Substitutions in a minibinder against a DUF6303 family protein

The target was a DUF6303 family protein from Streptomyces niveus.

Target sequence: MNQSTAPTEFRAQMTQTRNGRYWEIYVVLDGVPHWPDVQLPASAGIPTVAARTAALRELGYAPKAAHGRWDWIEFNTISDGVDLTALVIVVPLDSPREAAR

Starting binder sequence: QKEKKPPTVRIYRETESDDASERRLIKEREITSSNLKDVIDYKLGYYIGYLSPEFKRKLIKDLKRLFADYPDIYKELKKLEKELN

Predicted structure:
Amino acid sequence: MNQSTAPTEFRAQMTQTRNGRYWEIYVVLDGVPHWPDVQLPASAGIPTVAARTAALRELGYAPKAAHGRWDWIEFNTISDGVDLTALVIVVPLDSPREAAR
Amino acid sequence: QKEKKPPTVRIYRETESDDASERRLIKEREITSSNLKDVIDYKLGYYIGYLSPEFKRKLIKDLKRLFADYPDIYKELKKLEKELN
């Protein structure tokens, strides 16, 4: 049985809700209809990397240690409409290597 | 005058440094009706993985508002919306 065919790395994203009140962080799980997600208040501006990391840990994930850096995707339009999404590669926290140390 | 800047997508890399946070532009592309699907796939995972129809509708609705002033892109978004149930 091939237990190691499952992915070991996942894409997580952060984007602002339409009403602007929250940043929503979610983990993209291919083939799963319900993705883990959490909201952070937008009142203090863009969440810090530490706040995003803590939110991911509440979902059961951590940024990949060697390459856990965020990229930002920004859409710009003439009406000053900006859509801003951050993304990072994450791993599940139930890994003994991730949880140790 | 009605000339307007084309819509663009920019990709920044966020790095940790002596300063708390630093973002560097690594890519910039114009968004057109012909590259819209690739841009959506890259940003939102729209075509790569499983997304619920409710989530897809929310994403397309938000994009339609964002691109309301770009008729060719808006038309393409309407085509994608019609493909949803």
């Amino acid at each position: 049985m091939n237990q190691s065919t499952a992915p070991t790395e996942f894409r997580a994203q952060m984007t602002q809700t339409r009403n602007g009140r929250y940043w929503e962080i979610y983990v993209v799980l291919d083939g799963v209809p319900h993705w883990p997600d959490v909201q952070l208040p937008a009142s203090a501006g863009i969440p810090t990397v530490a706040a995003r990391t803590a939110a991911l840990r509440e979902l059961g994930y951590a940024p990949k240690a060697a390459h856990g850096r965020w990229d930002w995707i920004e859409f710009n339009t003439i009406s000053d409409g900006v859509d801003l999404t951050a993304l990072v590669i994450v791993v599940p926290l139930d890994s003994p290597r991730e949880a140790a140390r | 005058q009605k000339e307007k800047k084309p819509p663009t997508v920019r990709i920044y890399r966020e790095t940790e440094s002596d300063d708390a946070s630093e973002r560097r532009l690594i890519k910039e592309r114009e968004i057109t009706s012909s590259n819209l699907k690739d841009v959506i796939d890259y940003k939102l995972g729209y075509y790569i993985g499983y997304l619920s129809p409710e989530f897809k509708r929310k994403l397309i609705k938000d994009l339609k508002r964002l691109f309301a002033d770009y008729p060719d892109i808006y038309k393409e978004l309407k085509k994608l919306e019609k493909e949803l149930n």

All structures and binding effects described here were predicted by a model, and none is an experimental result.

Round 1 made Lys5Ser and Asp62Trp in the starting binder, the first baseline. Lys5 grazed target Ile78, and Asp62, in the second helix, formed a salt bridge with target Arg18. Predicted affinity fell. Ser5 kept the light contact and Trp62 lay against target Phe75 and Asp83, which perhaps did not repay the loss of the salt bridge and of several contacts elsewhere.

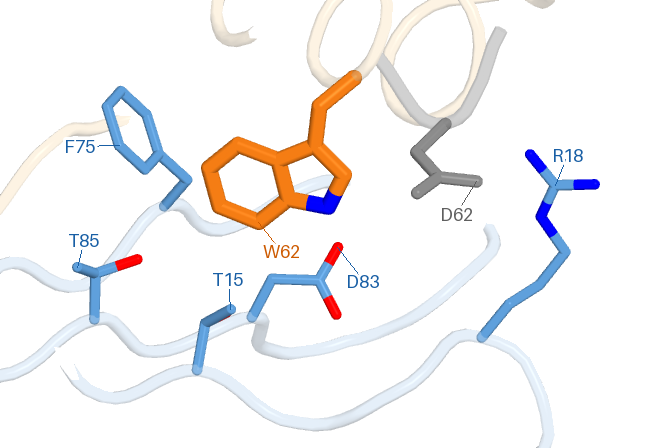
Asp62Trp near target Arg18, Phe75 and Asp83, with the old side chain gray, the new one orange and target residues blue. These views use one predicted model apiece and draw its polar contacts as dashes; the discussion ignores those that don't recur across predictions.

Round 2 combined Thr8Val, Arg13Asn, Glu14Tyr and Tyr42His. In the binder's first strand, Thr8 and Glu14 paired with the target backbone at Asn76 and Trp70, while Arg13 and Glu14 formed salt bridges with target Asp71 and Arg52, respectively. Tyr42 contacted target Arg11 and Ile73. The variant ranked far worse and could not be placed reliably on the target. Removing both charges from the pairing strand was a plausible cause.

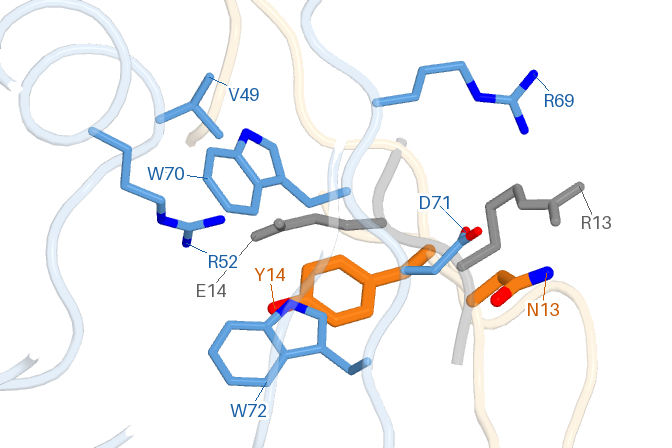
Glu14Tyr and Arg13Asn beside target Arg52, Arg69, Trp70, Asp71 and Trp72.

Round 3 introduced Val9Tyr and Leu63Phe at two positions resting on target Phe75. The calculation disfavored the pair. Both new rings still met Phe75, but binder Phe67 lost it, and binder Tyr42 and Lys43 lost hydrogen bonds to target Arg11. The larger side chains probably crowded this hydrophobic cluster.

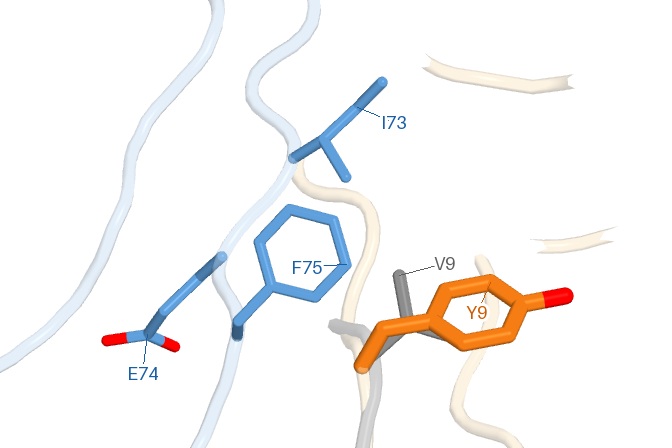
Val9Tyr beside target Ile73, Glu74 and Phe75.

Round 4 tested Thr8Ile, Asp19Pro, Leu44Ile and Leu59Lys. Thr8 paired with the backbone of target Asn76, Leu44 brushed target Arg11 and Gln13, and the other two had no consistent contact. Predicted affinity rose, and this became the baseline. Ile8 and Ile44 behaved like their predecessors, Pro19 stayed clear of the target, and Lys59 just reached target Tyr26. These small differences did not explain the gain or single out a substitution.

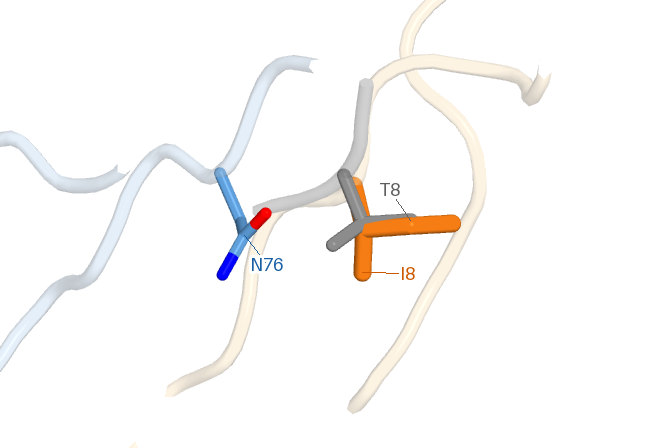
Thr8Ile next to target Asn76.

In round 5, Arg23Lys altered a residue lying against target Trp72, and Phe67Leu one lying against target Phe75 and Thr77. The design ranked worse. Lys23 stayed on Trp72, but Leu67 kept only a faint contact with Thr77, which binder Leu66 also lost. Leucine may have been too small to fill the space of the ring.

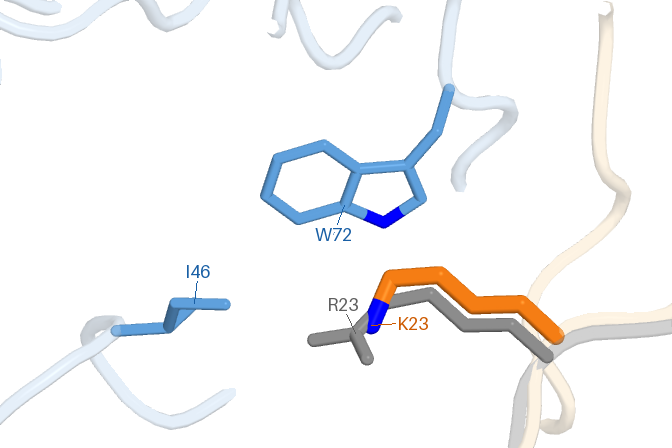
Arg23Lys near target Ile46 and Trp72.

Round 6 paired Arg10Ala with Asp69Ile. Arg10 held target Glu74 through backbone pairing, packing and a salt bridge, whereas Asp69 skimmed target Ile78 and Ser79. Predicted affinity was lower. Ile69 sat more closely against that loop, but Ala10 retained only the backbone pairing, suggesting that the arginine side chain mattered.

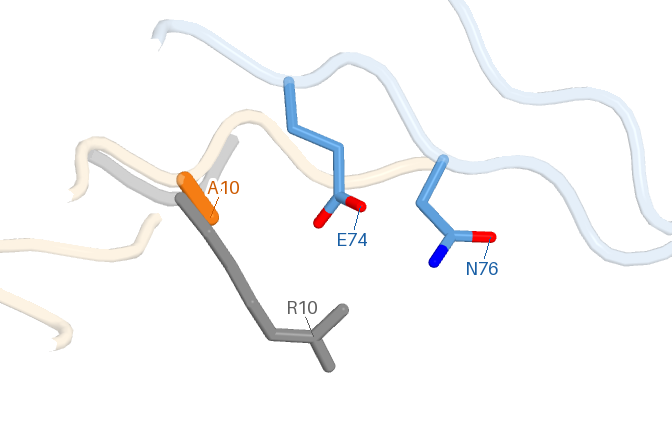
Arg10Ala opposite target Glu74 and Asn76.

Round 7 comprised Ile8Leu, Tyr12Asn, Glu16Asp and Leu63Tyr. Ile8 paired with target Asn76, and Glu16 and Leu63 touched target Val49 and Phe75, respectively. Tyr12 paired with target Trp72, covered it and Glu74, and hydrogen-bonded to the latter. The calculation strongly disfavored the variant and found no dependable binding arrangement. Loss of the Tyr12 ring and added bulk at position 63 could both have contributed.

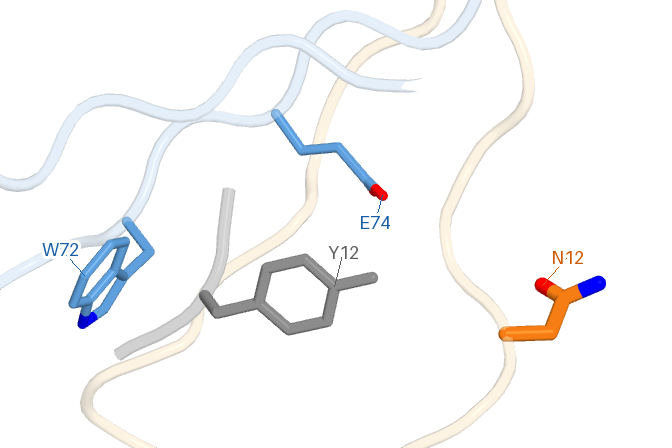
Tyr12Asn near target Trp72 and Glu74, with the variant superimposed on the baseline pose.

Round 8 made Gly49His and Leu51Val in a binder loop, where Gly49 lightly touched target Asp30 and Leu51 rested on target Trp35. Predicted affinity was essentially unchanged, and the baseline was kept. Val51 preserved the Trp35 contact and His49 only grazed target Arg11, Val28 and Asp30, so this edge seemed tolerant.

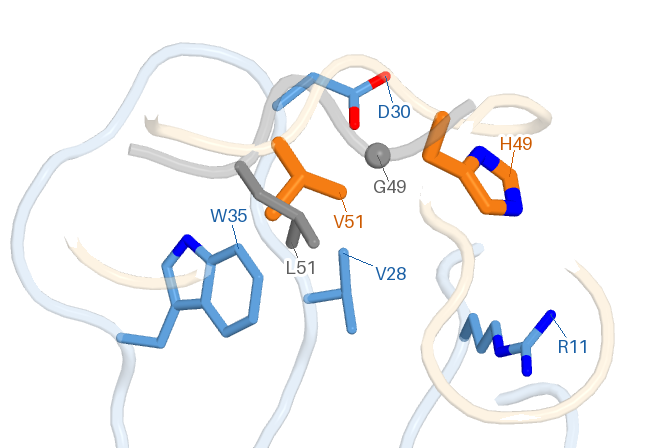
Leu51Val and Gly49His near target Arg11, Val28, Asp30 and Trp35.

Round 9 tested Tyr12His and Tyr70Phe. Tyr12 lay across target Trp72 and Glu74, while Tyr70 lay against target Thr77 and Ile78 and hydrogen-bonded to the Ile78 backbone. Predicted affinity fell. His12 kept only its backbone pairing, and Phe70, lacking a hydroxyl, scarcely reached Ile78. Both tyrosines appeared useful for combining a broad ring with a hydrogen-bonding tip.

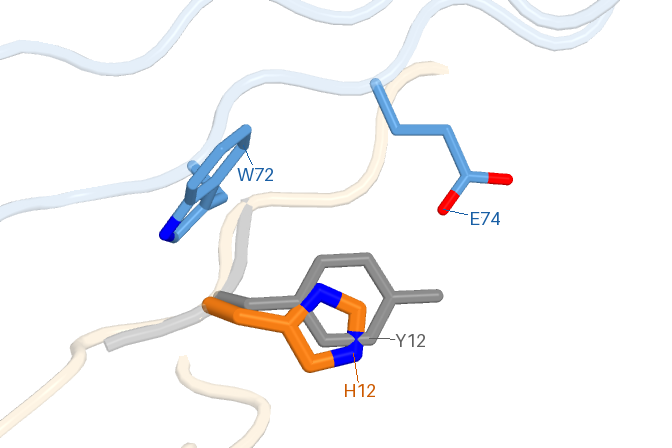
Tyr12His beside target Trp72 and Glu74.

Round 10 brought together Lys4Arg, Ile48Leu, Asp62Glu and Phe67Tyr. Lys4 leaned on target Ile78, Ile48 had no regular partner, Asp62 now only brushed target Arg18, and Phe67 contacted target Phe75 and Thr77. The set was disfavored by the calculation. Arg4 stayed on Ile78 and Leu48 grazed target Arg11, but Glu62 lost contact and Tyr67 gave up Thr77. As in round 5, a poorer fit at position 67 may have contributed.

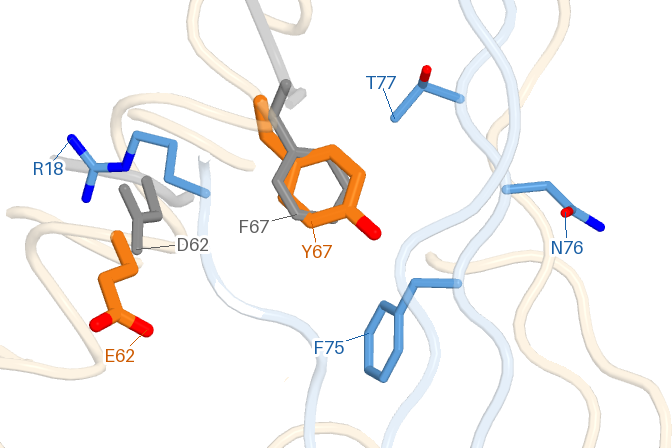
Phe67Tyr and Asp62Glu near target Arg18, Phe75 and Thr77.

Round 11 combined Arg13Phe, Tyr42Thr, Lys43Ile and Tyr70Lys. Arg13 and Lys43 formed salt bridges with target Asp71 and Asp83, respectively, and Lys43 also touched target Ile73, Phe75 and Thr85. Tyr42 contacted target Arg11 and Ile73, and Tyr70 held target Thr77 and Ile78. Predicted affinity was far lower, and the modelled placement was unreliable. Too many anchors had probably been removed together.

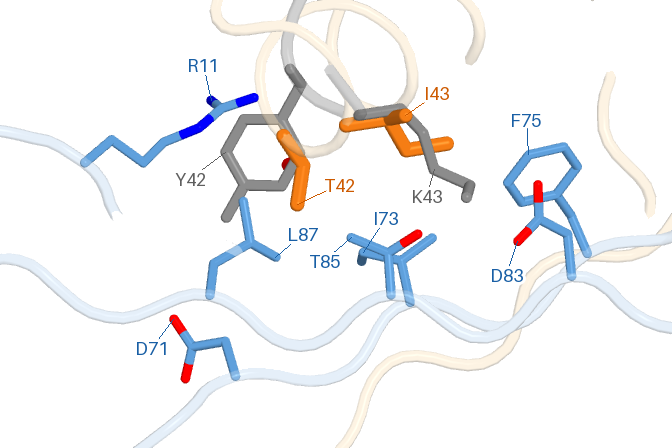
Lys43Ile and Tyr42Thr facing target Arg11, Ile73, Phe75, Asp83 and Thr85.

Round 12 introduced Arg23Trp and Asp41Leu. Arg23 rested on target Trp72, and Asp41 was in marginal contact with target Arg11. The variant ranked worse. Trp23 stayed on Trp72, and Leu41 had no partner. Binder Arg10 lost its salt bridge to target Glu74 and binder Tyr12 its packing on Trp72, so a disturbed first strand may have been responsible.

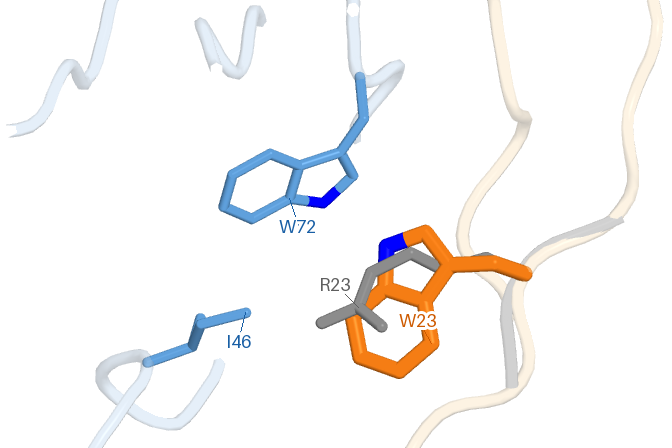
Arg23Trp near target Ile46 and Trp72.

Round 13 coupled Arg23Trp with Asp62Arg, again replacing the arginine on target Trp72, along with the aspartate that brushed target Arg18. The calculation favored this pair, which became the baseline. Trp23 now spanned target Ile46 and Trp72. Arg62 formed a salt bridge with target Asp83 and a hydrogen bond to the backbone of target Gln16, and binder Arg65 settled against Arg18. The contrast with round 12 suggested that a long, positive residue suited position 62, although Asp41 was also retained this time.

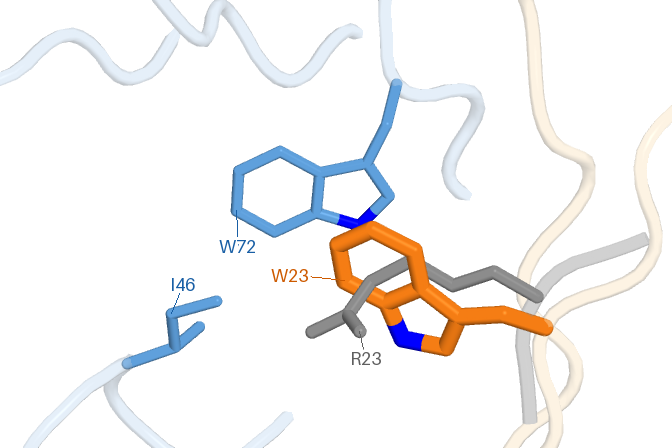
Arg23Trp alongside target Ile46 and Trp72.

Round 14 made Pro7Leu, Arg13Asn, Ile44Glu and Asp69Lys. Pro7 skimmed target Asn76 and Thr77, and Ile44 target Arg11 and Gln13. Arg13 lay against target Arg69 and formed a salt bridge with Asp71, while binder Asp69 touched target Ile78 and hydrogen-bonded to Ser79. Predicted affinity fell sharply. Asn13 offered only a hydrogen bond to Asp71, Lys69 kept Ile78 but lost Ser79, and Leu7 and Glu44 made slight contact. The lost polar interactions probably explained part of the drop.

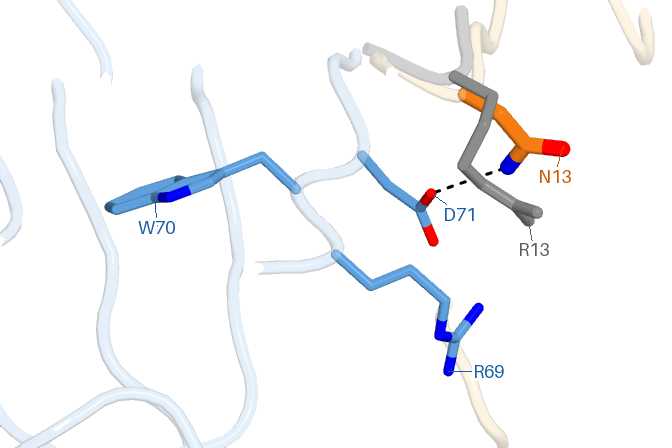
Arg13Asn beside target Arg69, Trp70 and Asp71.

Round 15 tested Tyr42Asp, Tyr50Phe, Lys59Pro and Tyr70Arg. Tyr42 and Lys59 hydrogen-bonded to target Arg11 and Tyr26, respectively, Tyr50 covered target Val28 and Asp30, and Tyr70 held target Thr77 and Ile78. The design ranked worse. The binder shifted, Asp42, Phe50 and Pro59 lost contact, and Arg70 kept only packing on Ile78. New contacts from binder Val9 and Tyr46 apparently did not compensate, and proline may have distorted the second helix.

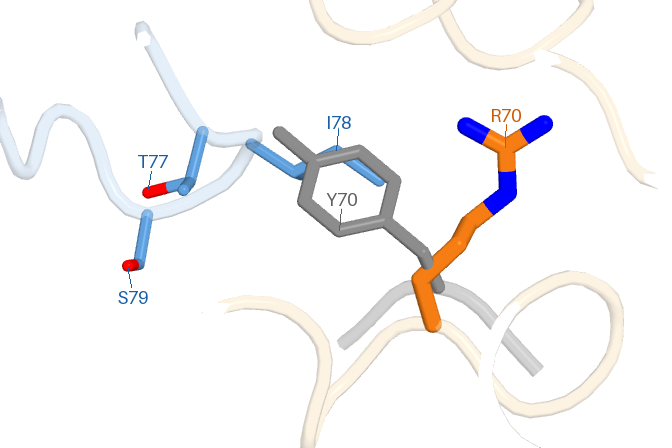
Tyr70Arg near target Thr77, Ile78 and Ser79.

Round 16 introduced Lys27Tyr and Glu54Asp, where neither old residue consistently touched the target. Predicted affinity was higher, and the variant became the baseline. Tyr27 remained out of contact, while Asp54 met target Trp35 despite the nearby negative charge of Asp30. The binder moved, bringing its Lys4 into a salt bridge with target Asp80, its Ile8 onto target Ile78 and its Ile44 onto target Ile73, while its Tyr42 and Lys43 released target Arg11. The gain may have come from this repositioning, which the contacts did not trace to either substitution.

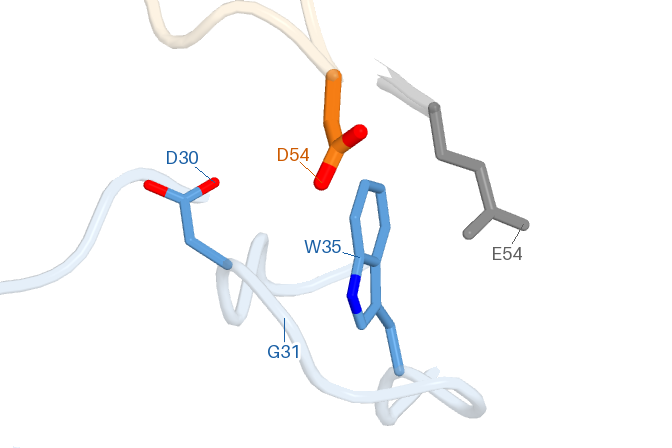
Glu54Asp near target Asp30, Gly31 and Trp35, with the earlier binder superimposed on the new pose.

Round 17 paired Arg13Lys with Tyr50Pro. Arg13 contacted target Arg69 and Asp71, and Tyr50 now made a backbone hydrogen bond with target Arg11. The calculation disfavored the change. Lys13 kept the Asp71 salt bridge but left Arg69, and Pro50 exchanged the hydrogen bond for packing on target Asp30. Binder Lys4 also lost its salt bridge. Charge alone may not have sufficed at position 13, although the proline could equally have been responsible.

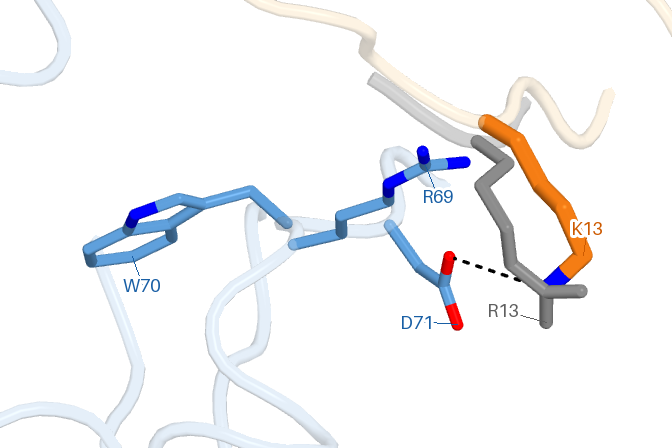
Arg13Lys beside target Arg69, Trp70 and Asp71.

Round 18 made Glu16Pro and Lys58Arg, at residues resting on target Val49 and Tyr26, respectively. The variant ranked about level with the baseline and was not kept. Arg58 reached target Trp35 as well as Tyr26, while Pro16 left Val49 and grazed target His67 and Gly68. A small gain and loss may have cancelled.

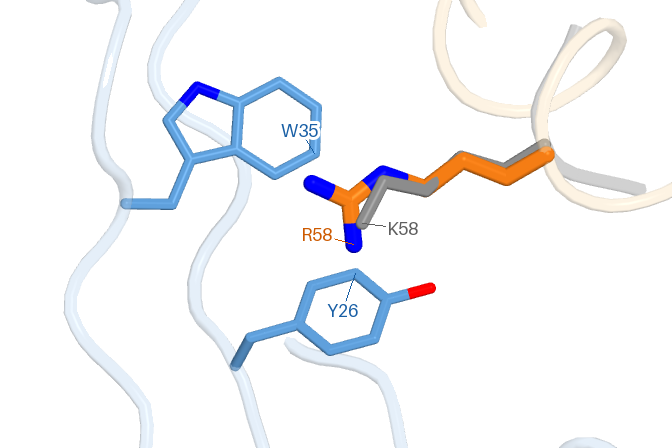
Lys58Arg near target Tyr26 and Trp35.

The best design was that of round 16, which also carried the substitutions of rounds 4 and 13. It ranked far better than the start, and its interface was predicted with confidence.

Final binder sequence: QKEKKPPIVRIYRETESDPASEWRLIYEREITSSNLKDVIDYKIGYYIGYLSPDFKRKKIKRLKRLFADYPDIYKELKKLEKELN

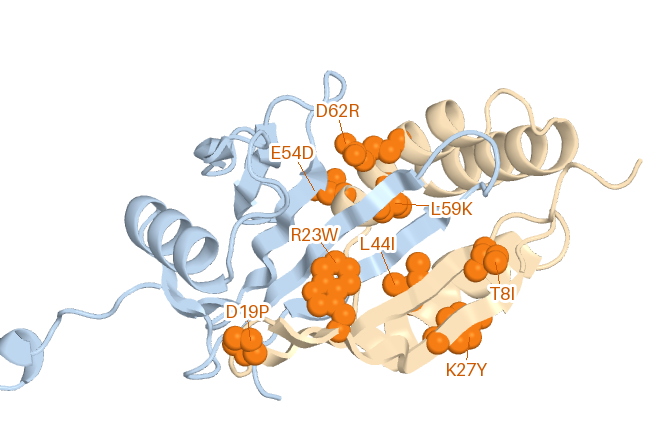
The final complex, with the target pale blue, the binder pale orange and side chains that differ from the start as orange spheres.

Overall, the predictions favored a binder strand paired with target residues 70 to 76, with Arg10, Arg13 and Glu14 complementing target Glu74, Asp71 and Arg52, and Tyr12 covering target Trp72 and Glu74. Around target Phe75, they favored closely fitted hydrophobic residues, including binder Val9, Ile44, Leu63, Leu66 and Phe67. The best design also placed positive side chains at binder positions 59 and 62 against target Asp83, Trp23 across target Ile46 and Trp72, and Tyr70 on the target loop beginning at Thr77. Disfavored variants often removed strand charges, replaced Tyr12, Phe67 or Tyr70, or enlarged positions 9 and 63. Because substitutions were always tested in groups, these preferences remained inferences for any single position.